The starting design was a 91-residue helical minibinder directed against the polyhydroxyalkanoic acid system protein of Gammaproteobacteria, and it had no well-defined position on that target. All structures and outcomes described here were computed rather than measured, with each mutation judged from the predicted interface.

Target sequence: MIRGRLMSHIQIRRHHNMDEVHLRTMTEELGQKLKAKFGGEYHLEENIVHYTYHSADAKVSFNETTVSVDVKLGLLMMAFKGMIESEVNNYLDEHVT

Starting design: DPGLTPEERRIYRNITNAVVIGIVMGLSANDLHRTLARHVRRALREEEEEEDEEDEEEREYIRLVARVHRVFARRFRTGEGRRAIERLAAQ

Predicted structure:
């Protein structure tokens, strides 16, 4: 695939002690904030927020023990991979307990 | 944009969007420009050094991105281009 070599992934997982209601509220608020700040679109599923904006796709999901963030970056956004990874870690540090 | 094909305009827009996203994340426009330029040059070098898996379409795409980035860089240096991008990021 032409774009398979031109993409990168950020995968971050965090252990949590939060209940499902709190996590669902957090992930829904994240989708709203991303759309408000950057635009794009988000789609909510049971335990998942999918956010899409141009050359980046982000998925935030959770289960009983873990919050997971998966970001797919196209060629241009790969230049900022470290910075995006830091921002994701900072967000999780602030909101995941 | 005059002189760009439809594909080149899409690439230009993607470059612009990547820079805008970085500015919204709190990075300076100059740091973003330099980081992006370095990344594109590295991708070009790595594609030219591949020896086994030959995907000419991928190499051509990277070369096209590099060419469009040079157009972007020229406009970014004018100050007007930089200010236009910064205005988009402030929305």
């Amino acid at each position: 695939m032409i774009r398979g070599r031109l993409m990168s992934h950020i995968q971050i997982r965090r252990h949590h002690n939060m209940d499902e209601v709190h996590l669902r509220t957090m992930t829904e608020e994240l989708g709203q904030k991303l759309k408000a700040k950057f635009g794009g679109e988000y789609h909510l599923e049971e335990n998942i927020v999918h956010y899409t904006y141009h050359s980046a796709d982000a998925k935030v999901s959770f289960n009983e023990t873990t919050v997971s963030v998966d970001v797919k970056l196209g060629l241009l956004m790969m230049a900022f991979k470290g910075m995006i990874e830091s921002e994701v870690n900072n967000y999780l540090d602030e909101h995941v307990t | 944009d005059p002189g760009l094909t439809p594909e080149e305009r899409r690439i230009y827009r993607n470059i612009t969007n990547a820079v805008v996203i970085g500015i919204v994340m709190g990075l300076s426009a100059n740091d973003l420009h330099r980081t992006l330029a370095r990344h594109v040059r590295r991708a070009l070098r790595e594609e030219e050094e591949e020896e086994d898996e030959e995907d000419e379409e991928e190499r051509e795409y990277i070369r096209l991105v590099a060419r469009v980035h040079r157009v972007f860089a020229r406009r970014f240096r004018t100050g007007e281009g930089r200010r236009a991008i910064e205005r988009l990021a402030a929305q």

Each variant was made from, and compared with, the working design, meaning the best design up to that point. A mutation was carried forward only where this is stated.

## Variant 1: p.Val24Lys

The mutation p.Val24Lys replaced a valine in binder helix 1, whose contacts could not be assigned without a reliable pose. Checked in silico, it looked like a large upgrade. Lys24 lay against target Phe38, suggesting that its long aliphatic stem could cover the ring while leaving its charge exposed to water. The mutation entered the working design.

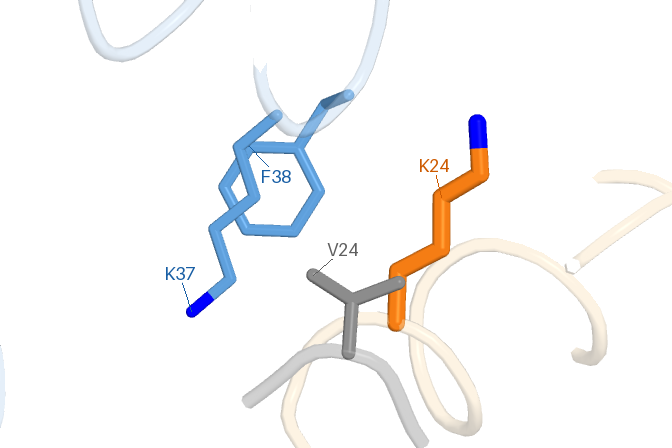
The p.Val24Lys site, with the old side chain in gray, the new one in orange and target Lys37 and Phe38 in blue. Throughout, dashed lines are the polar contacts of just the one model drawn; the text counts only contacts that most of the models share.

## Variant 2: p.Ile15Ala

Ile15 in binder helix 1 rested on target Leu76. Given p.Ile15Ala, the binder was predicted to bind no differently. Alanine only grazed Leu76, but binder Val65 now met that residue and binder Ala18 reached target Phe80. These gains may have offset both the smaller side chain and a lost contact between binder His39 and target Leu75.

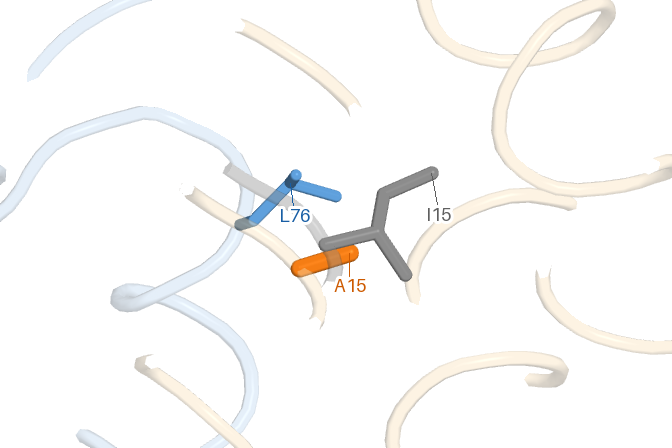
The p.Ile15Ala site with target Leu76.

## Variant 3: p.Asp55Leu

Asp55, in a binder loop, made marginal contact with target Ile2. Introducing p.Asp55Leu conserved the predicted affinity. The leucine leaned on target Arg5, but nonpolar contact with this probably mobile terminal loop appeared to be worth little.

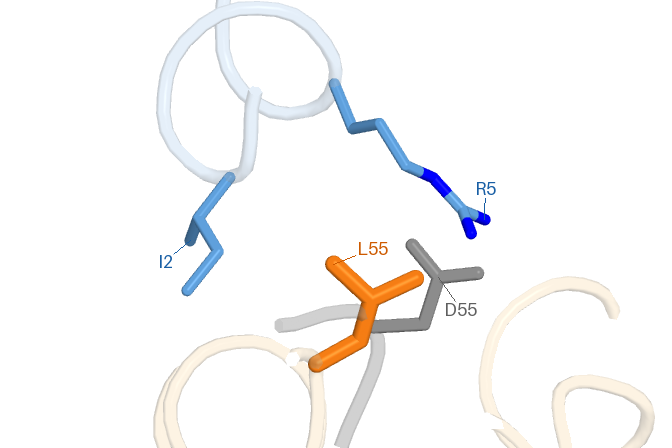
The p.Asp55Leu site with target Ile2 and Arg5.

## Variant 4: p.Ile21Phe

Ile21 in binder helix 1 sat against target Tyr53 and Met77. With p.Ile21Phe, the binder was expected to bind better. Phenylalanine kept those partners and added target Phe38, Phe80 and Ile84, while binder Asn17 gained packing and a backbone hydrogen bond with target Tyr53. The ring probably filled an aromatic-rich pocket that isoleucine had only partly occupied. It joined Lys24 in the working design.

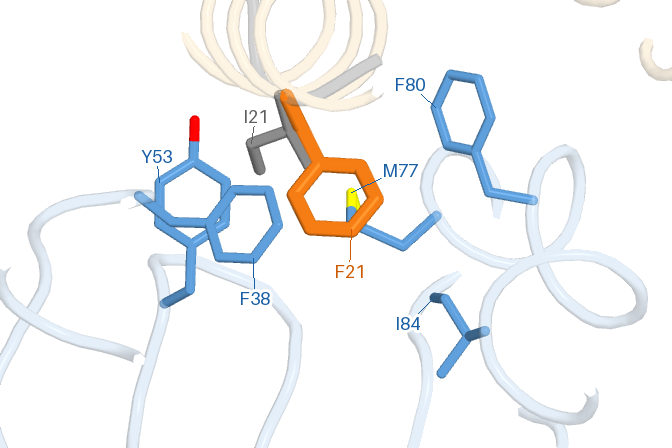
The p.Ile21Phe site with target Phe38, Tyr53, Met77, Phe80 and Ile84.

## Variant 5: p.Ile62Trp

Ile62 in binder helix 3 contacted target Leu6. The computed effect of p.Ile62Trp on binding was unfavorable. Tryptophan lay on target Leu75 instead, binder His39 lost its contact with that leucine, and binder Asp55 and Glu58 lost their salt bridges to target Arg5. The bulky indole may have disturbed the local fit by more than a new hydrogen bond, from binder Lys24 to the backbone of target Phe38, could repay.

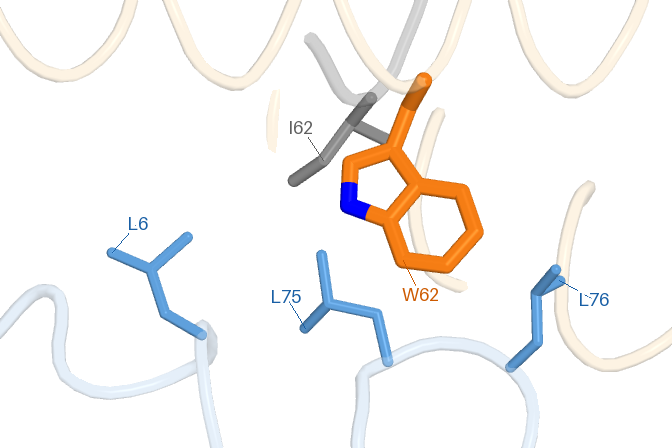
The p.Ile62Trp site with target Leu6, Leu75 and Leu76.

## Variant 6: p.Asn14Ile

Asn14 in binder helix 1 only brushed target Leu76. The predicted affinity of the p.Asn14Ile variant seemed about the same as that of the working design. Isoleucine made fuller contact with Leu76, but perhaps too near the rim of the interface to matter.

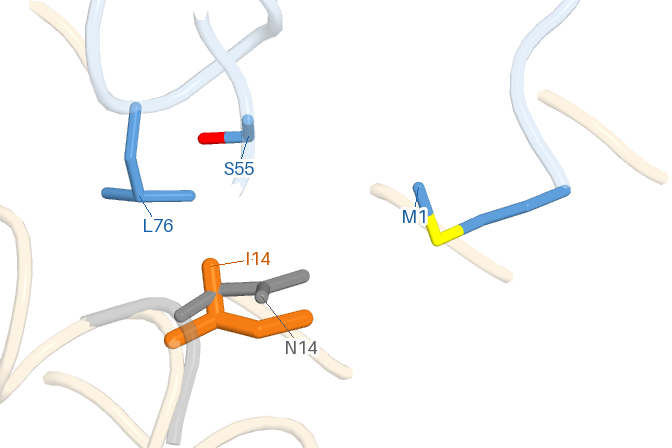
The p.Asn14Ile site with target Met1, Ser55 and Leu76.

## Variant 7: p.Val20Leu

Val20 in binder helix 1 lay just within reach of target Tyr53. When modelled, p.Val20Leu looked like neither a gain nor a loss. Leucine engaged the tyrosine no more closely, so its extra carbon presumably buried little. The salt bridge from binder Asp55 to target Arg5 disappeared without evident cost.

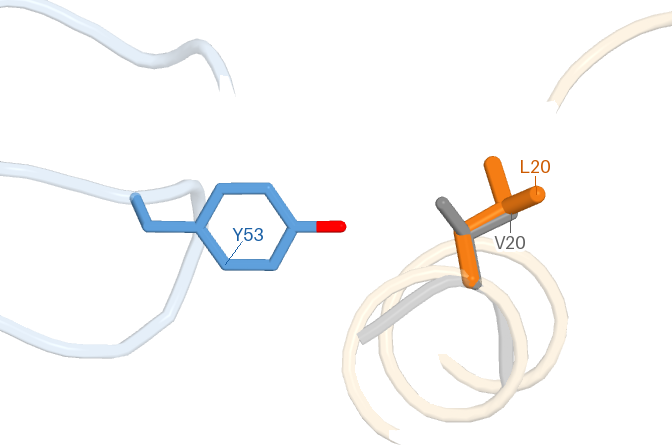
The p.Val20Leu site with target Tyr53.

## Variant 8: p.Asp55Glu

In the working design at this stage, loop residue Asp55 formed salt bridges with target Arg3 and Arg5. A binder given p.Asp55Glu was predicted to bind much as before. Glutamate kept the charge but exchanged those bridges for contact with target Ile2. Ion pairs exposed to water often contribute little, which may explain the tolerance.

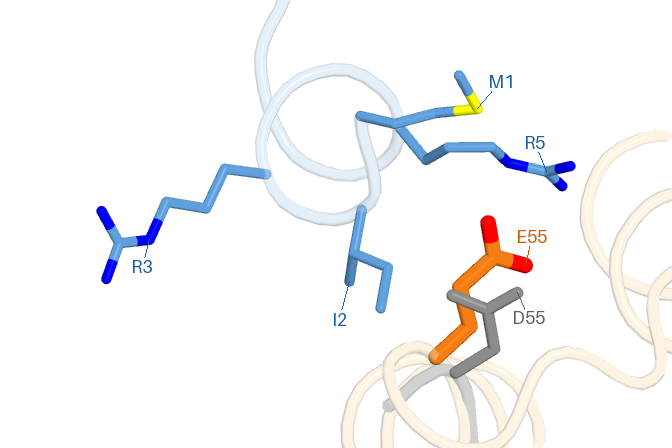
The p.Asp55Glu site with target Met1, Ile2, Arg3 and Arg5.

## Variant 9: p.Phe21Trp

Phe21 in binder helix 1 nestled among target Phe38, Tyr53, Met77, Phe80 and Ile84. Once introduced, p.Phe21Trp left the computed affinity essentially unchanged. Tryptophan retained these partners and added target Met83, and binder Leu36 met target Phe80. The pocket apparently accepted either aromatic residue, with phenylalanine already supplying most of the benefit.

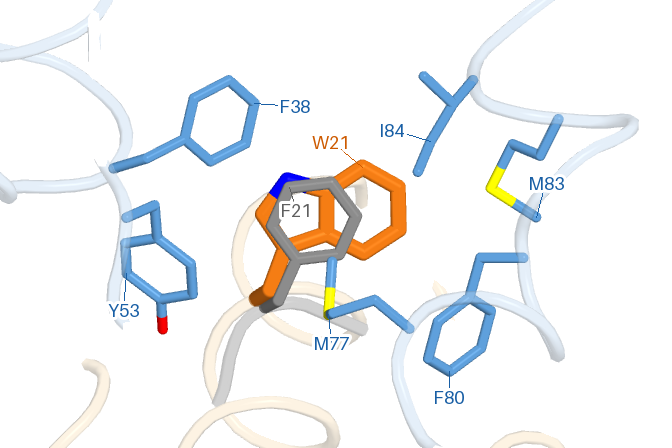
The p.Phe21Trp site with target Phe38, Tyr53, Met77, Phe80, Met83 and Ile84.

## Variant 10: p.Met25Tyr

Met25 in binder helix 1 lay across target Phe38 and Met83. With p.Met25Tyr, the binder was expected to bind equally well. Tyrosine preserved that packing and reached target Glu87, to which it hydrogen-bonded. Backbone hydrogen bonds also appeared between binder Phe21 and target Tyr53, and between binder Lys24 and target Phe38. Such bonds may merely have replaced those made with water.

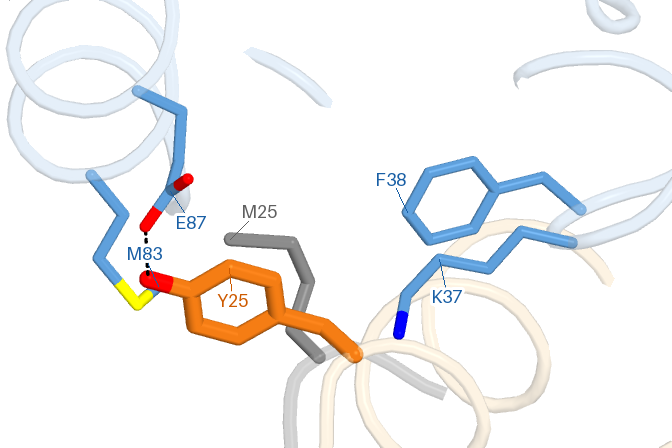
The p.Met25Tyr site with target Lys37, Phe38, Met83 and Glu87.

## Variant 11: p.Leu32Arg

Leu32 in binder helix 2 rested against target Phe80. For predicted binding, p.Leu32Arg was strongly unfavorable. Arginine still contacted Phe80 and reached target Met83, but binder Leu27 lost its packing with Phe80, as did binder Asn17 with target Tyr53. New interactions, from binder Lys24 to the backbone of target Lys37 and from binder Leu36 to target Leu76, did not compensate. The likely cause was the cost of pressing a charged group onto a hydrophobic patch.

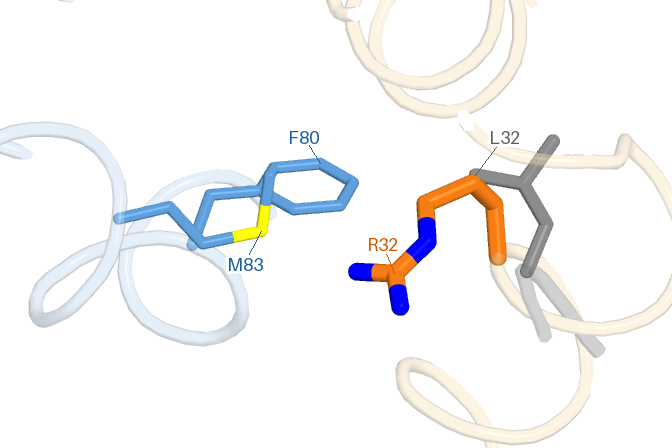
The p.Leu32Arg site with target Phe80 and Met83.

## Variant 12: p.Tyr61Leu

Tyr61 in binder helix 3 spanned target Leu6 and Leu75. The modelled affinity of the p.Tyr61Leu variant seemingly matched that of the working design. Leucine stayed on Leu6, although neither it nor binder His39 held on to target Leu75. A smaller hydrophobic residue thus appeared sufficient here.

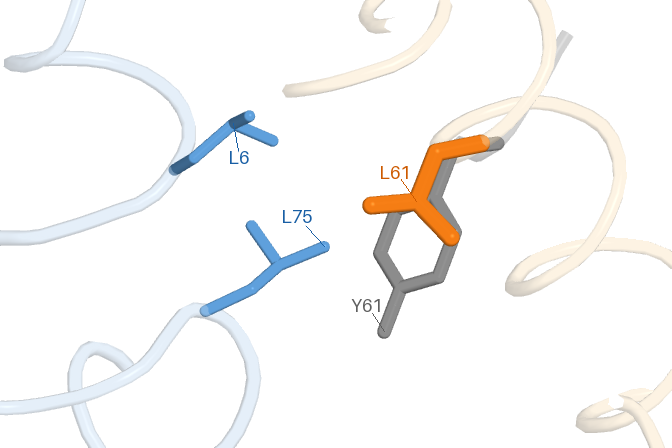
The p.Tyr61Leu site with target Leu6 and Leu75.

## Variant 13: p.Thr35Val

Thr35 in binder helix 2 skimmed target Ala79 and Phe80. Examined in silico, p.Thr35Val looked neutral. Valine made only glancing contact with Ala79, and, being close to threonine in size and shape, probably filled no additional space.

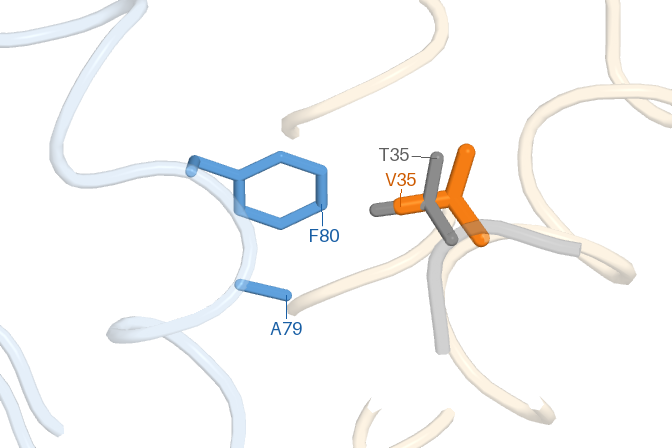
The p.Thr35Val site with target Ala79 and Phe80.

## Variant 14: p.Glu47Ala

Glu47 in binder helix 2 formed a salt bridge with target Arg5. Given p.Glu47Ala, the binder was predicted to bind better. Alanine scarcely reached Arg5, but binder Glu58 and Ile62 now packed against that arginine, and Glu58 hydrogen-bonded to the backbone of target Leu6. Binder His39 lost its packing with target Leu75. Removing a competing carboxylate may have let the target's terminal loop settle against binder helix 3. The mutation was carried forward with Lys24 and Phe21.

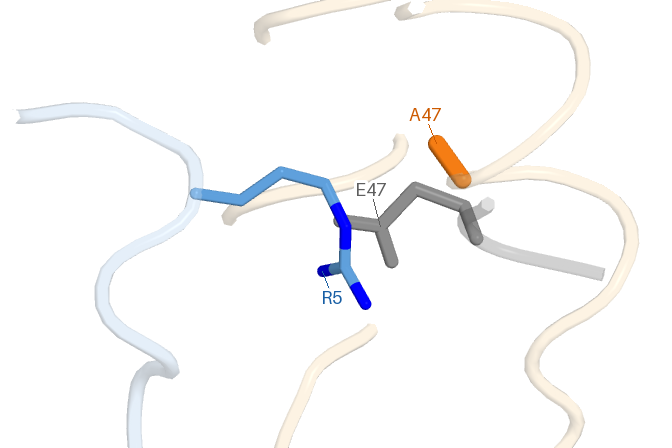
The p.Glu47Ala site with target Arg5.

## Variant 15: p.Met25Phe

Met25 in binder helix 1 still covered target Phe38 and Met83. The predicted affinity was conserved on introducing p.Met25Phe. The ring kept both contacts and extended to target Glu87, while target Arg5 parted from binder Ile62 and came near the like charge of binder Arg59. As with tyrosine, an aromatic ring seemed to offer no net advantage over methionine.

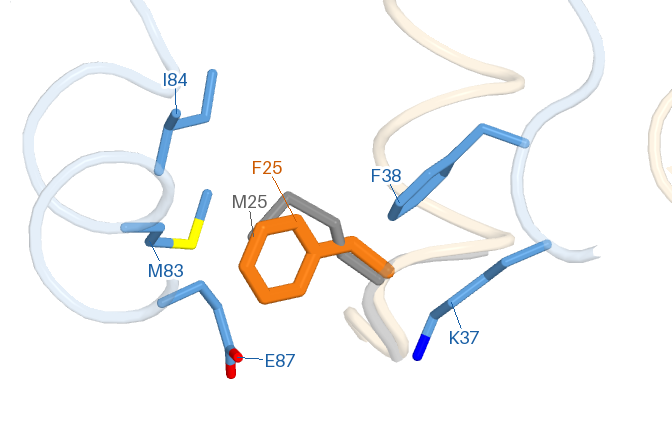
The p.Met25Phe site with target Lys37, Phe38, Met83, Ile84 and Glu87.

## Variant 16: p.Asp55Glu

With Ala47 in the binder, its loop residue Asp55 only lightly touched target Met1, Ile2 and Arg5. When p.Asp55Glu was made in this background, the binder was expected to bind equally well. Glutamate found no consistent partner, binder Glu50 lost its salt bridge to target Arg5, and binder Glu58 lost its hydrogen bond to the backbone of target Leu6. Neither interaction therefore appeared essential.

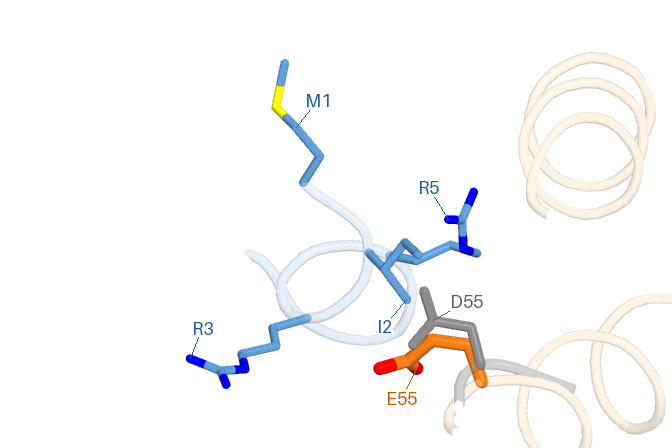
The p.Asp55Glu site with target Met1, Ile2, Arg3 and Arg5.

## Variant 17: p.Glu54Leu

Glu54, in the same binder loop, grazed target Ile2. The mutation p.Glu54Leu had no appreciable effect on computed binding. Leucine settled against target Arg5, which lost its salt bridge with binder Glu50 and its packing with binder Ile62. The bond from binder Glu58 to the backbone of target Leu6 also disappeared, suggesting an exchange between arrangements of similar worth.

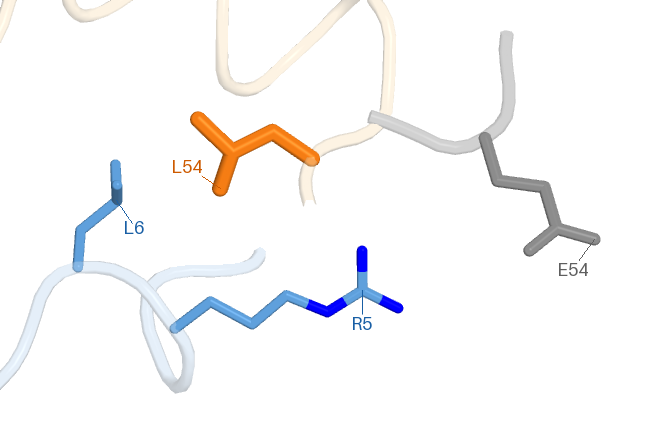
The p.Glu54Leu site, with the old binder laid onto the new pose, beside target Arg5 and Leu6.

## Variant 18: p.Thr35Leu

Thr35 in binder helix 2 now sat on target Ala79. Compared with the working design, the p.Thr35Leu variant had seemingly the same predicted affinity. Leucine contacted target Phe80 instead. Taken with the valine result, this suggested that greater hydrophobicity at this position brought little.

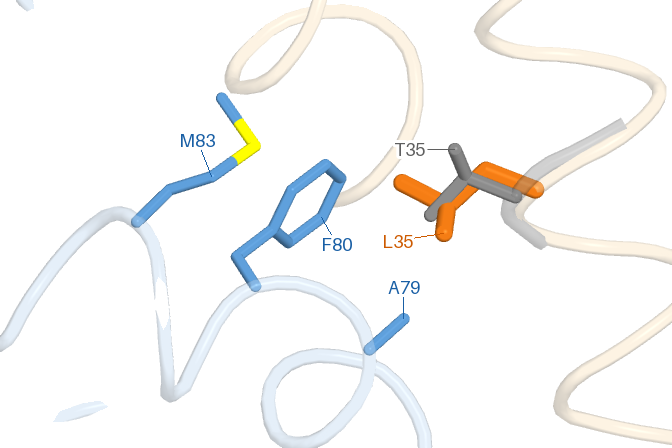
The p.Thr35Leu site with target Ala79, Phe80 and Met83.

## Variant 19: p.Asp55Gly

Binder loop residue Asp55 remained at the fringe of target Met1, Ile2 and Arg5. Checked computationally, p.Asp55Gly appeared to make no difference. Glycine just brushed target Arg3, and binder Glu58 lost its hydrogen bond to the backbone of target Leu6. Since leucine, glutamate and glycine were all tolerated, this side chain probably contributed little.

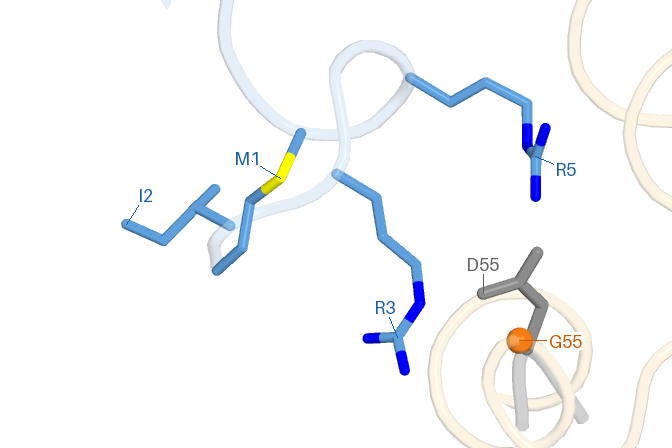
The p.Asp55Gly site with target Met1, Ile2, Arg3 and Arg5.

## The final design and the target's preferences

The best design overall was p.Ile21Phe + p.Val24Lys + p.Glu47Ala. It had a confidently modelled interface and was predicted to bind far better than the starting design.

Final design: DPGLTPEERRIYRNITNAVVFGIKMGLSANDLHRTLARHVRRALREAEEEEDEEDEEEREYIRLVARVHRVFARRFRTGEGRRAIERLAAQ

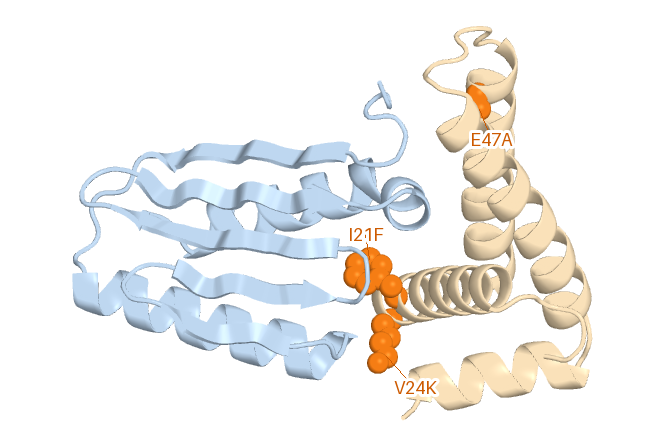
The whole final complex, with the target in pale blue, the binder in pale orange and the side chains that differ from the start as orange spheres.

The predictions favored a binder that covered the hydrophobic surface formed by target Phe38, Tyr53, Met77, Phe80, Met83 and Ile84. They preferred an aromatic residue at binder position 21, where phenylalanine sufficed, and lysine over valine at position 24, beside target Phe38. Binder Leu27 and Leu32 supplied nonpolar cover for target Phe80, while methionine, tyrosine and phenylalanine served alike at binder position 25. Around this core, binder Asn17 hydrogen-bonded to target Tyr53 and His54, and binder His39 to the backbone of target Leu75, although neither binder residue was varied.

Along binder helix 3, the favored arrangement had Glu58 holding target Arg5 and Leu6 through polar contacts, Tyr61 and Ile62 against target Leu6, and Val65 against target Leu75. Alanine was preferred to glutamate at binder position 47, even at the price of a salt bridge. The substitutions tried at binder positions 14, 15, 20, 35, 54, 55 and 61 changed little, and extra contacts alone were a poor guide to improvement. The predictions favored keeping binder positions 32 and 62 aliphatic and moderate in size, avoiding the bulk of tryptophan at 62 and, above all, the charge of arginine at 32.